The target is a DUF3805 domain-containing protein from Aquisphaera giovannonii, or possibly one domain of it. Its site spans several strands, with a helix alongside and loops at the edges.

Target sequence: MATLFGGTHWRVRLPAGWRGEHDDTCATVAADSGVGALQFSSARKEGRPVTDDDLRDFAAEHVEAGARLAEVSLGDFTGYHLHFGTEDASWRNWYLRRGSVALFVAYNCEPSQRGVEVREIRTILASLASDEPAA

The starting design is an 85-residue minibinder: MSREDEIVEKVIRIVEEFVENGDPNSARDIRELKRRIRELMAEFKGLVPREIFRRIVQRLKDKPGYEFFSFLLMAIFSRVRRRRR

Co-folded model of the target and the binder:
Amino acid sequence: MATLFGGTHWRVRLPAGWRGEHDDTCATVAADSGVGALQFSSARKEGRPVTDDDLRDFAAEHVEAGARLAEVSLGDFTGYHLHFGTEDASWRNWYLRRGSVALFVAYNCEPSQRGVEVREIRTILASLASDEPAA
Amino acid sequence: MSREDEIVEKVIRIVEEFVENGDPNSARDIRELKRRIRELMAEFKGLVPREIFRRIVQRLKDKPGYEFFSFLLMAIFSRVRRRRR
Repeated sequence: MATLFGGTHWRVRLPAGWRGEHDDTCATVAADSGVGALQFSSARKEGRPVTDDDLRDFAAEHVEAGARLAEVSLGDFTGYHLHFGTEDASWRNWYLRRGSVALFVAYNCEPSQRGVEVREIRTILASLASDEPAA
Repeated sequence: MSREDEIVEKVIRIVEEFVENGDPNSARDIRELKRRIRELMAEFKGLVPREIFRRIVQRLKDKPGYEFFSFLLMAIFSRVRRRRR
């Protein structure tokens, strides 16, 4: 049975062996086996919907550094995905929106383990849901 | 005070100025806010230690718009804690 986990504006289904927790800054999801970590942060914008331009602005410094931004739809959310590496980690970022909700998702793992959890992460993110009305 | 402490205080001051004088529905104001914060954080070479990020967020907890500023900082810096084994 999948477990529901989420924050104020979003939820996902976690497969067996994956757990979520909250701290002061974000929600974190990781497998018990411990390859990498998936982290979520969201905000609801007052006054107007979140736009594709907003999402591109959030991603801008990575794009300026050479990352390629790809369009993506994940459950109730739509937006952009990119990946990049640092000396000590492989990173994947998603900049997503639903109506007035912006959702940032980031995954990191050791560079030698890139790809190990991609299928599981895709499944988790495909389950994204929100009660926020579409724009 | 340490260099890290200086950066934390400067980021907090920038956010406080925005709370008083900025318009969260203005794309121009948001871009300017992001630009100022990015310039300060350039000293970290784009990598902000998680503890610095946590200190900033904790100082902002009682401010109007805390959820948005926490989100903005996370999205700009793309900093997450890797789960340890």

All structures and changes in binding here are predicted, not measured. Each variant mutates the binder and is compared with the incumbent, the best design so far.

Would F68W/A75M bind better or worse than the starting design? In the binder's fourth helix, Phe68 grazes target Ala43, and Ala75 rests on target Phe104.

Prediction: Better, so both mutations enter the incumbent. Trp68 lies against target Ala43, Lys45, Phe58 and Ala102, while Met75 reaches Phe58 and Tyr95 as well as Phe104. The larger side chains probably bury more nonpolar surface, though their contributions cannot be separated.

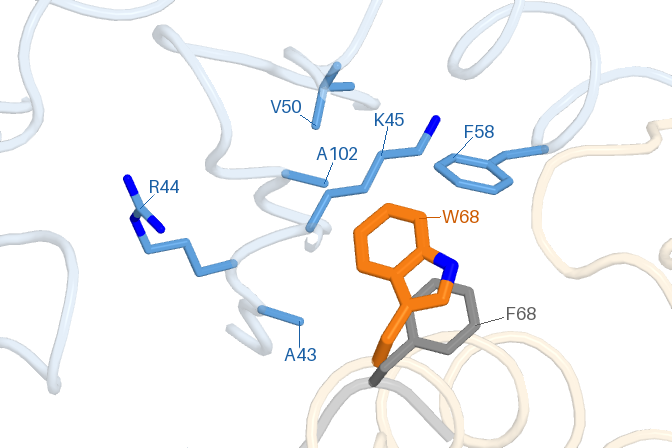
F68W, with the old side chain gray, the new one orange, and target residues including Ala43, Lys45, Phe58 and Ala102 blue. Only one of the repeated predictions is pictured each time, with dashes for its possible hydrogen bonds; a bond that most other predictions lack is treated as absent in the text.

What is your call on F71Y: keep, cut or indifferent? Phe71, in the same helix, nestles among target Ser41, Ser42, Ala43, Phe58, Ala102, Leu103 and Phe104.

Prediction: Indifferent; binding is flat, and Phe71 stays. Tyrosine touches the same residues, suggesting that the ring does the work and the hydroxyl adds little.

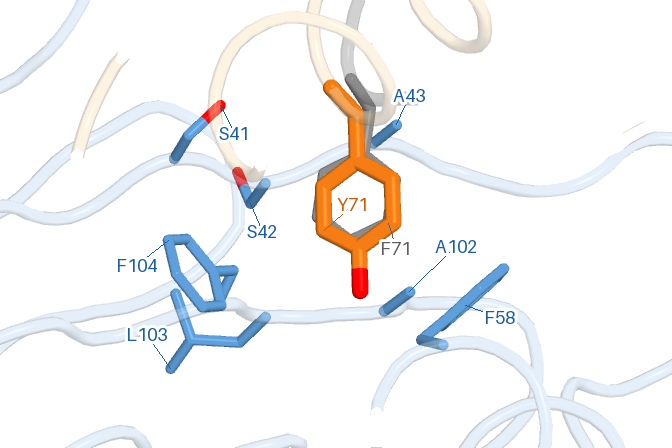
F71Y among target Ser41, Ala43, Phe58 and Phe104.

What effect would you expect from M75W/V80L? Met75 touches target Phe58, Tyr95 and Phe104, while Val80, in the binder's tail loop, skims target Gln39 and Trp91.

Prediction: Expected to diminish binding greatly. Trp75 touches Phe58 and hydrogen-bonds to its backbone but loses Tyr95 and Phe104; Leu80 only brushes Trp91. Rigid tryptophan may fit poorly where methionine can bend, though V80L could share the blame.

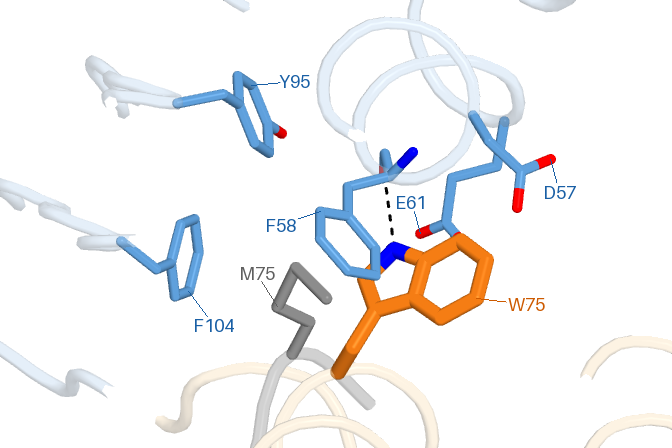
M75W near target Phe58, Tyr95 and Phe104.

Is E67M/R83Q a gain-of-binding variant? Glu67, in the fourth helix, touches target Ala43 and hydrogen-bonds to His9 and the Arg44 backbone. Arg83, in the tail, lies against target Gly34 and Val35, hydrogen-bonding to the glycine's backbone.

Prediction: No, it loses binding heavily. Met67 hardly reaches Ala43, and Gln83 has no lasting contact. Both positions give up hydrogen bonds, so either could be responsible.

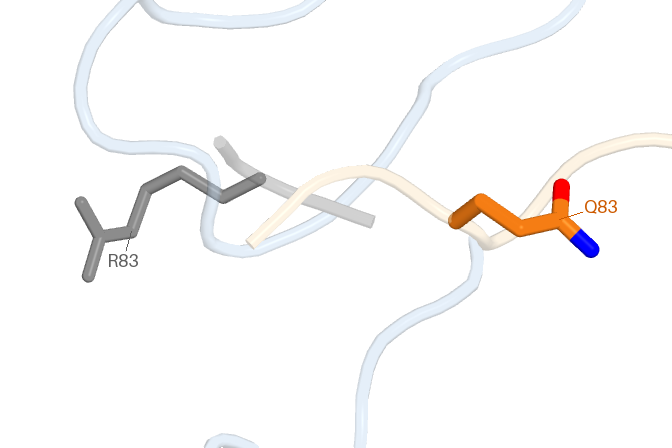
R83Q, with the old binder overlaid on the new pose and no target residue near enough to draw.

Would R83K bind better or worse than the incumbent? It replaces the same arginine, beside target Gly34 and Val35.

Prediction: Neither; about the same, so Arg83 stays. Lysine preserves the charge but makes no stable contact, suggesting that the arginine's contacts are worth little.

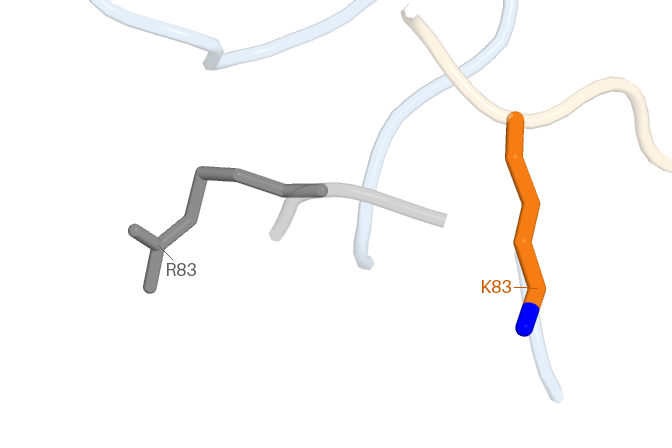
R83K, with the old binder overlaid and no target residue close enough to show.

Keep, cut or indifferent on R81K? Arg81, also in the tail, only grazes target Asn108.

Prediction: Indifferent; binding is flat, and the incumbent stands. Lys81 forms a salt bridge with target Glu110, but competition from water may leave such a pair little net benefit.

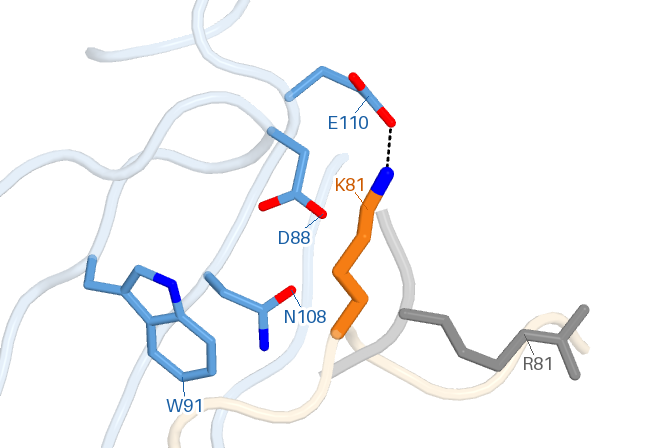
R81K, with the old binder overlaid, near target Asn108 and Glu110.

What should R83Q do alone? Again, the arginine starts out against target Gly34 and Val35.

Prediction: Expected to have no appreciable effect, and it is not retained. Gln83 lets go of the target at no evident cost. That points to E67M in the earlier pair, probably because methionine cannot replace glutamate's hydrogen bonds.

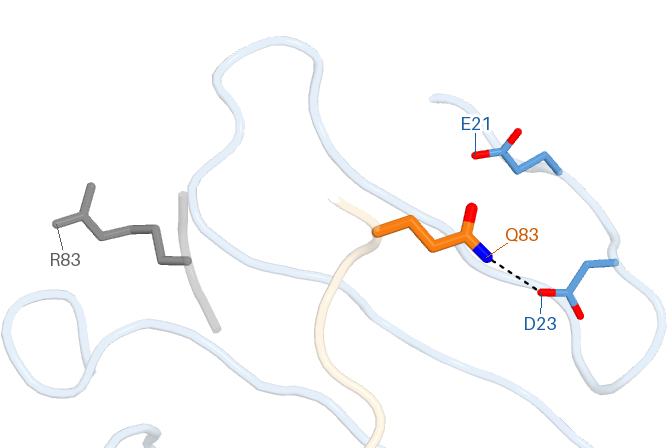
R83Q, with the old binder overlaid, near target Glu21 and Asp23.

Does M74F count as a gain-of-binding variant? Met74, in the fourth helix, rests on target Cys26 and Ser41.

Prediction: Yes, it gains binding and becomes the incumbent. Phe74 holds those contacts and also meets target Phe104. A broad, rigid ring plausibly covers this patch more snugly.

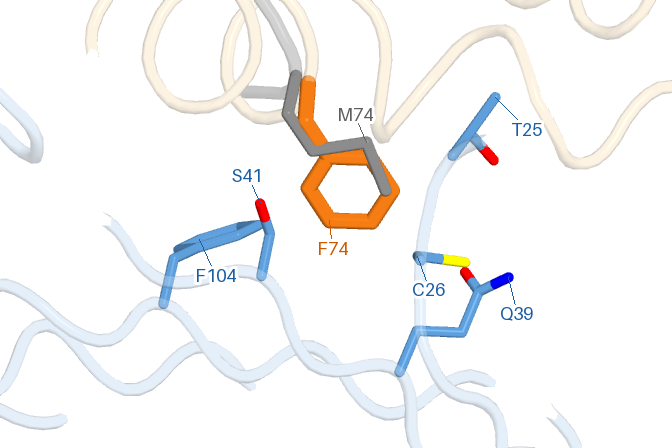
M74F beside target Cys26, Ser41 and Phe104.

Would F74Q bind better or worse? It replaces the ring now touching target Cys26, Ser41 and Phe104.

Prediction: Worse than the incumbent. Gln74 has the same neighbors, so the contacts alone do not explain the loss. Burying a polar amide against largely nonpolar surface is a likely cost.

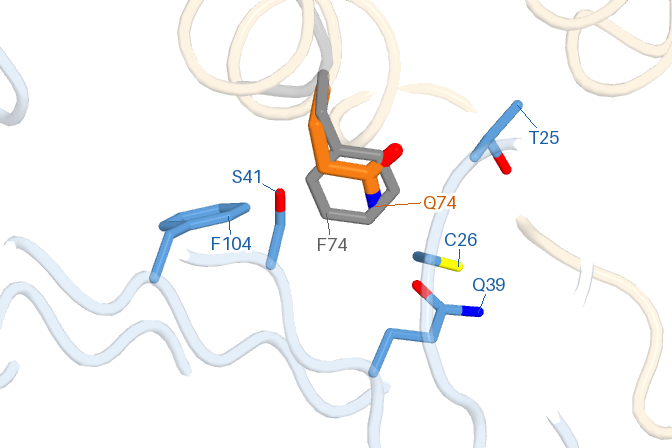
F74Q beside target Cys26, Ser41 and Phe104.

What is your call on V57Q/F74T? Val57, in the third helix, brushes target Asp24 and Thr25, while Phe74 covers target Cys26, Ser41 and Phe104.

Prediction: Cut; binding worsens sharply. Gln57 touches Thr25 and hydrogen-bonds to the Asp24 backbone, but Thr74 reaches only Ser41. A short, polar residue at 74 probably leaves the patch underfilled, although neither mutation is tested alone.

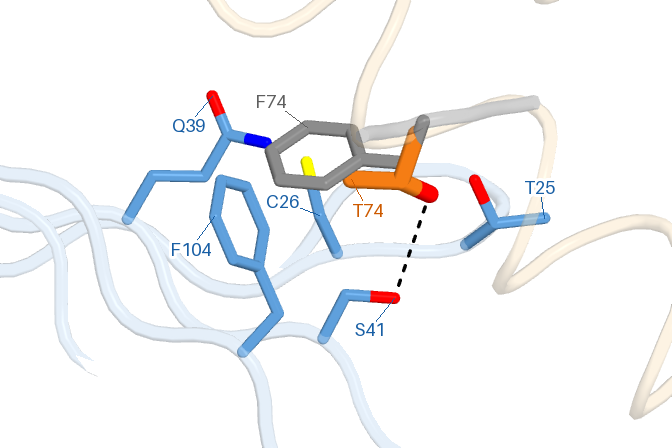
F74T with target Cys26, Ser41 and Phe104.

What effect do you expect from V19I/R82K? Val19, in the first helix, has no regular target contact, and Arg82, in the tail, skims target Asn108, Cys109 and Glu110.

Prediction: Expected to leave binding about the same; neither is kept. Ile19 stays clear of the target and Lys82 just grazes Asn108, so these conservative swaps seem to disturb little.

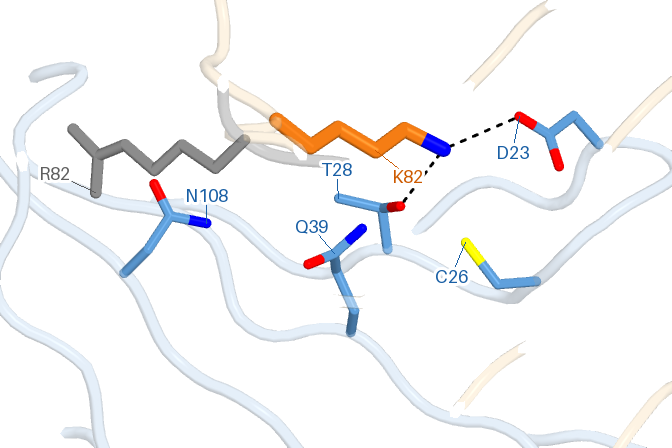
R82K, with the old binder overlaid, near target Asp23, Gln39 and Asn108.

Should F71V/R81K be considered a gain-of-binding variant? Phe71 fills its pocket by target Phe58 and Phe104, while Arg81 now brushes target Gln39.

Prediction: No, it loses a great deal of binding. Val71 touches only target Ser42 and Ala43, and Lys81 again pairs with Glu110. Since R81K was neutral in an earlier incumbent, losing the ring at 71 is the likely cause.

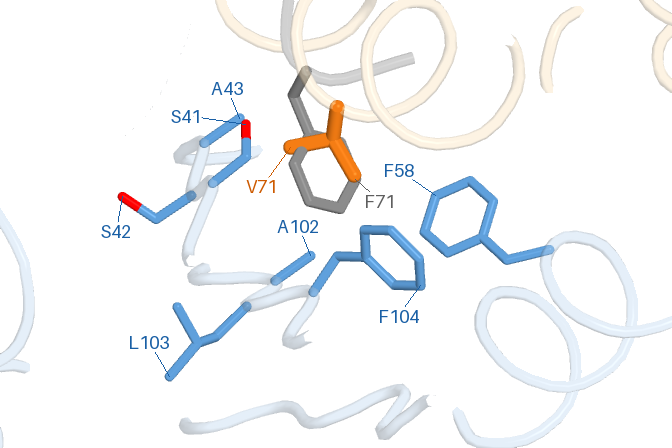
F71V among target Ser42, Ala43, Phe58 and Phe104.

Would K34L bind better or worse? Lys34, in the second helix, makes only glancing contact with target Asp57 and Phe58.

Prediction: Better, making it the incumbent. Leu34 settles against Phe58, and binder Asn25 and Arg31 gain packing on target Gly47 and Asp57, respectively. A nonpolar side chain probably suits the neighboring ring better than a charged one.

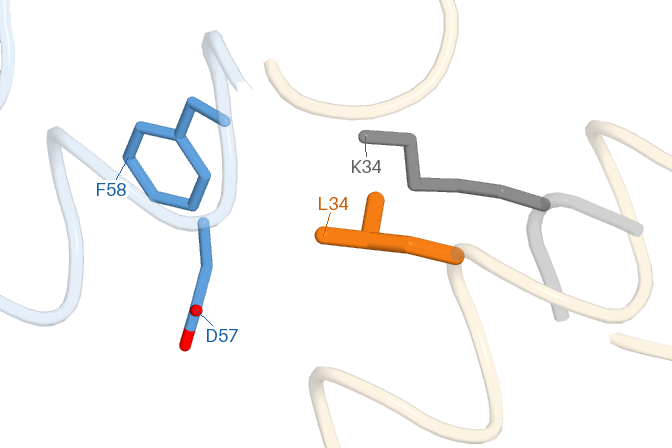
K34L beside target Asp57 and Phe58.

Keep, cut or indifferent on L72R? Leu72, in the fourth helix, leans on target Phe58.

Prediction: Cut; binding worsens. Arg72 still touches Phe58 and adds a salt bridge to target Asp57, but binder Leu34 loses Phe58, and binder Pro24 and Asn25 lose contacts with a target loop. The charge pair apparently cannot repay that disruption.

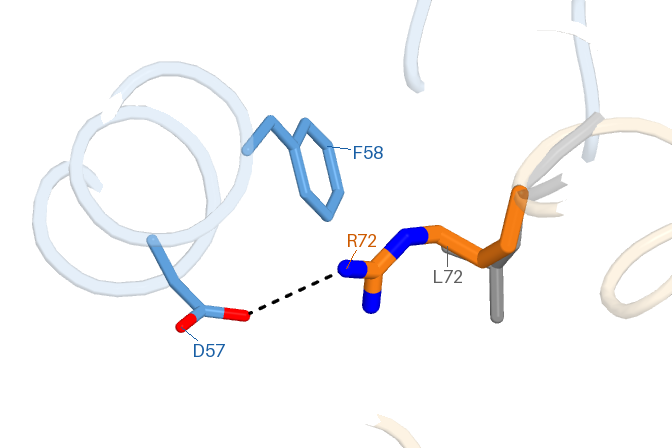
L72R beside target Asp57 and Phe58.

What is the expected effect of F71A? Phe71 spans the pocket from target Ser41 to Phe58 and Leu103.

Prediction: Expected to diminish binding. Ala71 retains only target Ser41, Ser42 and Phe104, and binder Met75 slips off Phe58. An underfilled pocket again seems responsible, though the contacts do not show why the loss is smaller than in the valine variant.

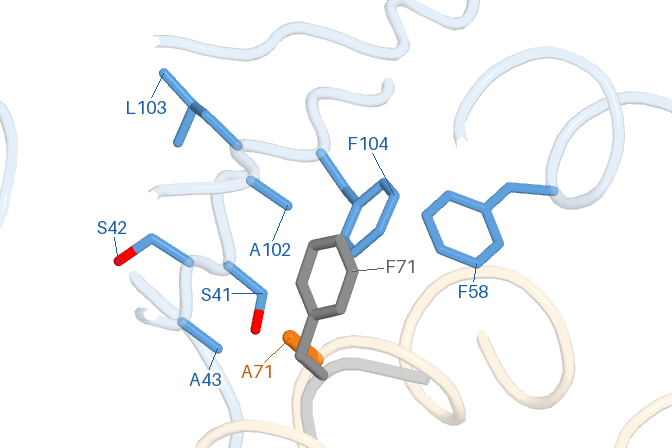
F71A among target Ser41, Ser42, Phe58 and Phe104.

Is S78Y a gain-of-binding variant? Ser78, just past the fourth helix, lightly touches target Trp91 and Phe104.

Prediction: Yes, it gains binding and takes over as incumbent. Tyr78 lies against target Trp91, Asn93, Phe104 and Ala106 and hydrogen-bonds to His62 and Asn93. Its ring and hydroxyl appear to suit this mixed surface, even though binder Leu34 loses its packing on Phe58.

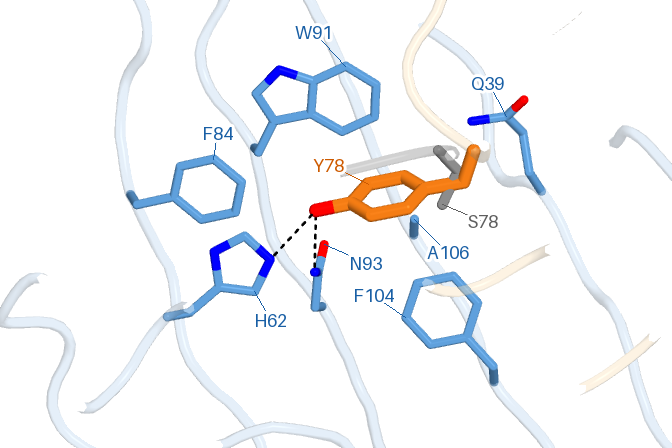
S78Y among target His62, Trp91, Asn93, Phe104 and Ala106.

Would I76V bind better or worse? Ile76, in the fourth helix, has no persistent target contact.

Prediction: Neither; about the same, so Ile76 stays. Valine also misses the target, which likely explains why trimming this side chain matters little.

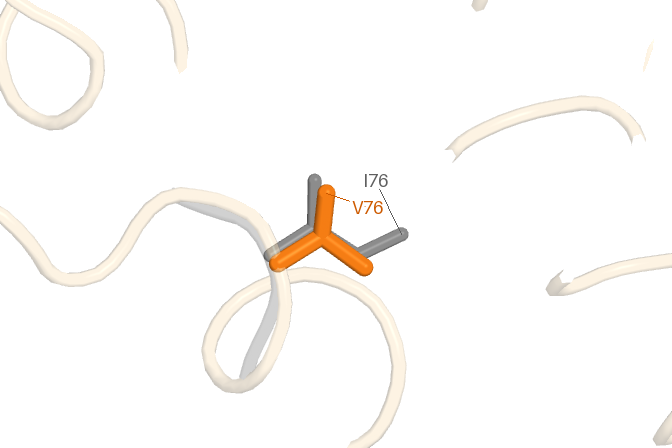
I76V, with no target residue near enough to draw.

The best design carries K34L/F68W/M74F/A75M/S78Y and is predicted to bind far better than the start.

Final sequence: MSREDEIVEKVIRIVEEFVENGDPNSARDIRELLRRIRELMAEFKGLVPREIFRRIVQRLKDKPGYEWFSFLLFMIFYRVRRRRR

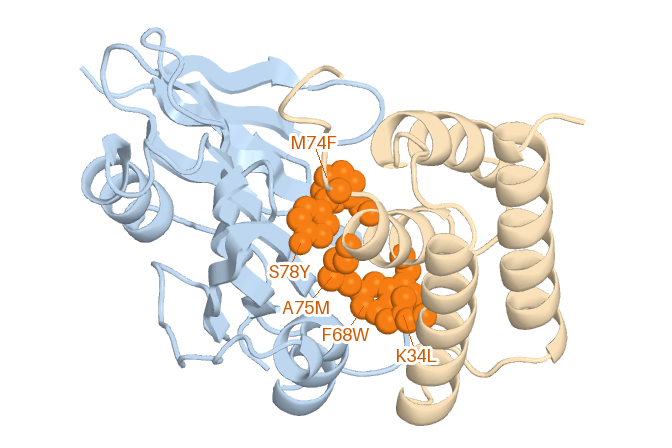
The final complex, with the target pale blue, the binder pale orange and the mutated side chains as orange spheres.

For this target, the predictions favor a helix that covers the surface around target Phe58 and Phe104 with large, mostly nonpolar side chains. On the binder, that means phenylalanine or tyrosine at 71, phenylalanine at 74, leucine at 72, and Trp68 together with Met75. Leucine is preferred to lysine at 34, although its direct packing does not persist. At the edges, the predictions favor hydrogen-bonding groups: Glu67 for target His9 and the Arg44 backbone, and Tyr78 for target His62 and Asn93.

They disfavor small residues at 71, polar ones at 74, arginine at 72 and probably methionine at 67, and they cast doubt on tryptophan at 75. The swaps tried at 19, 76 and 81 to 83 offer little, and a new salt bridge is by itself no reason to expect tighter binding.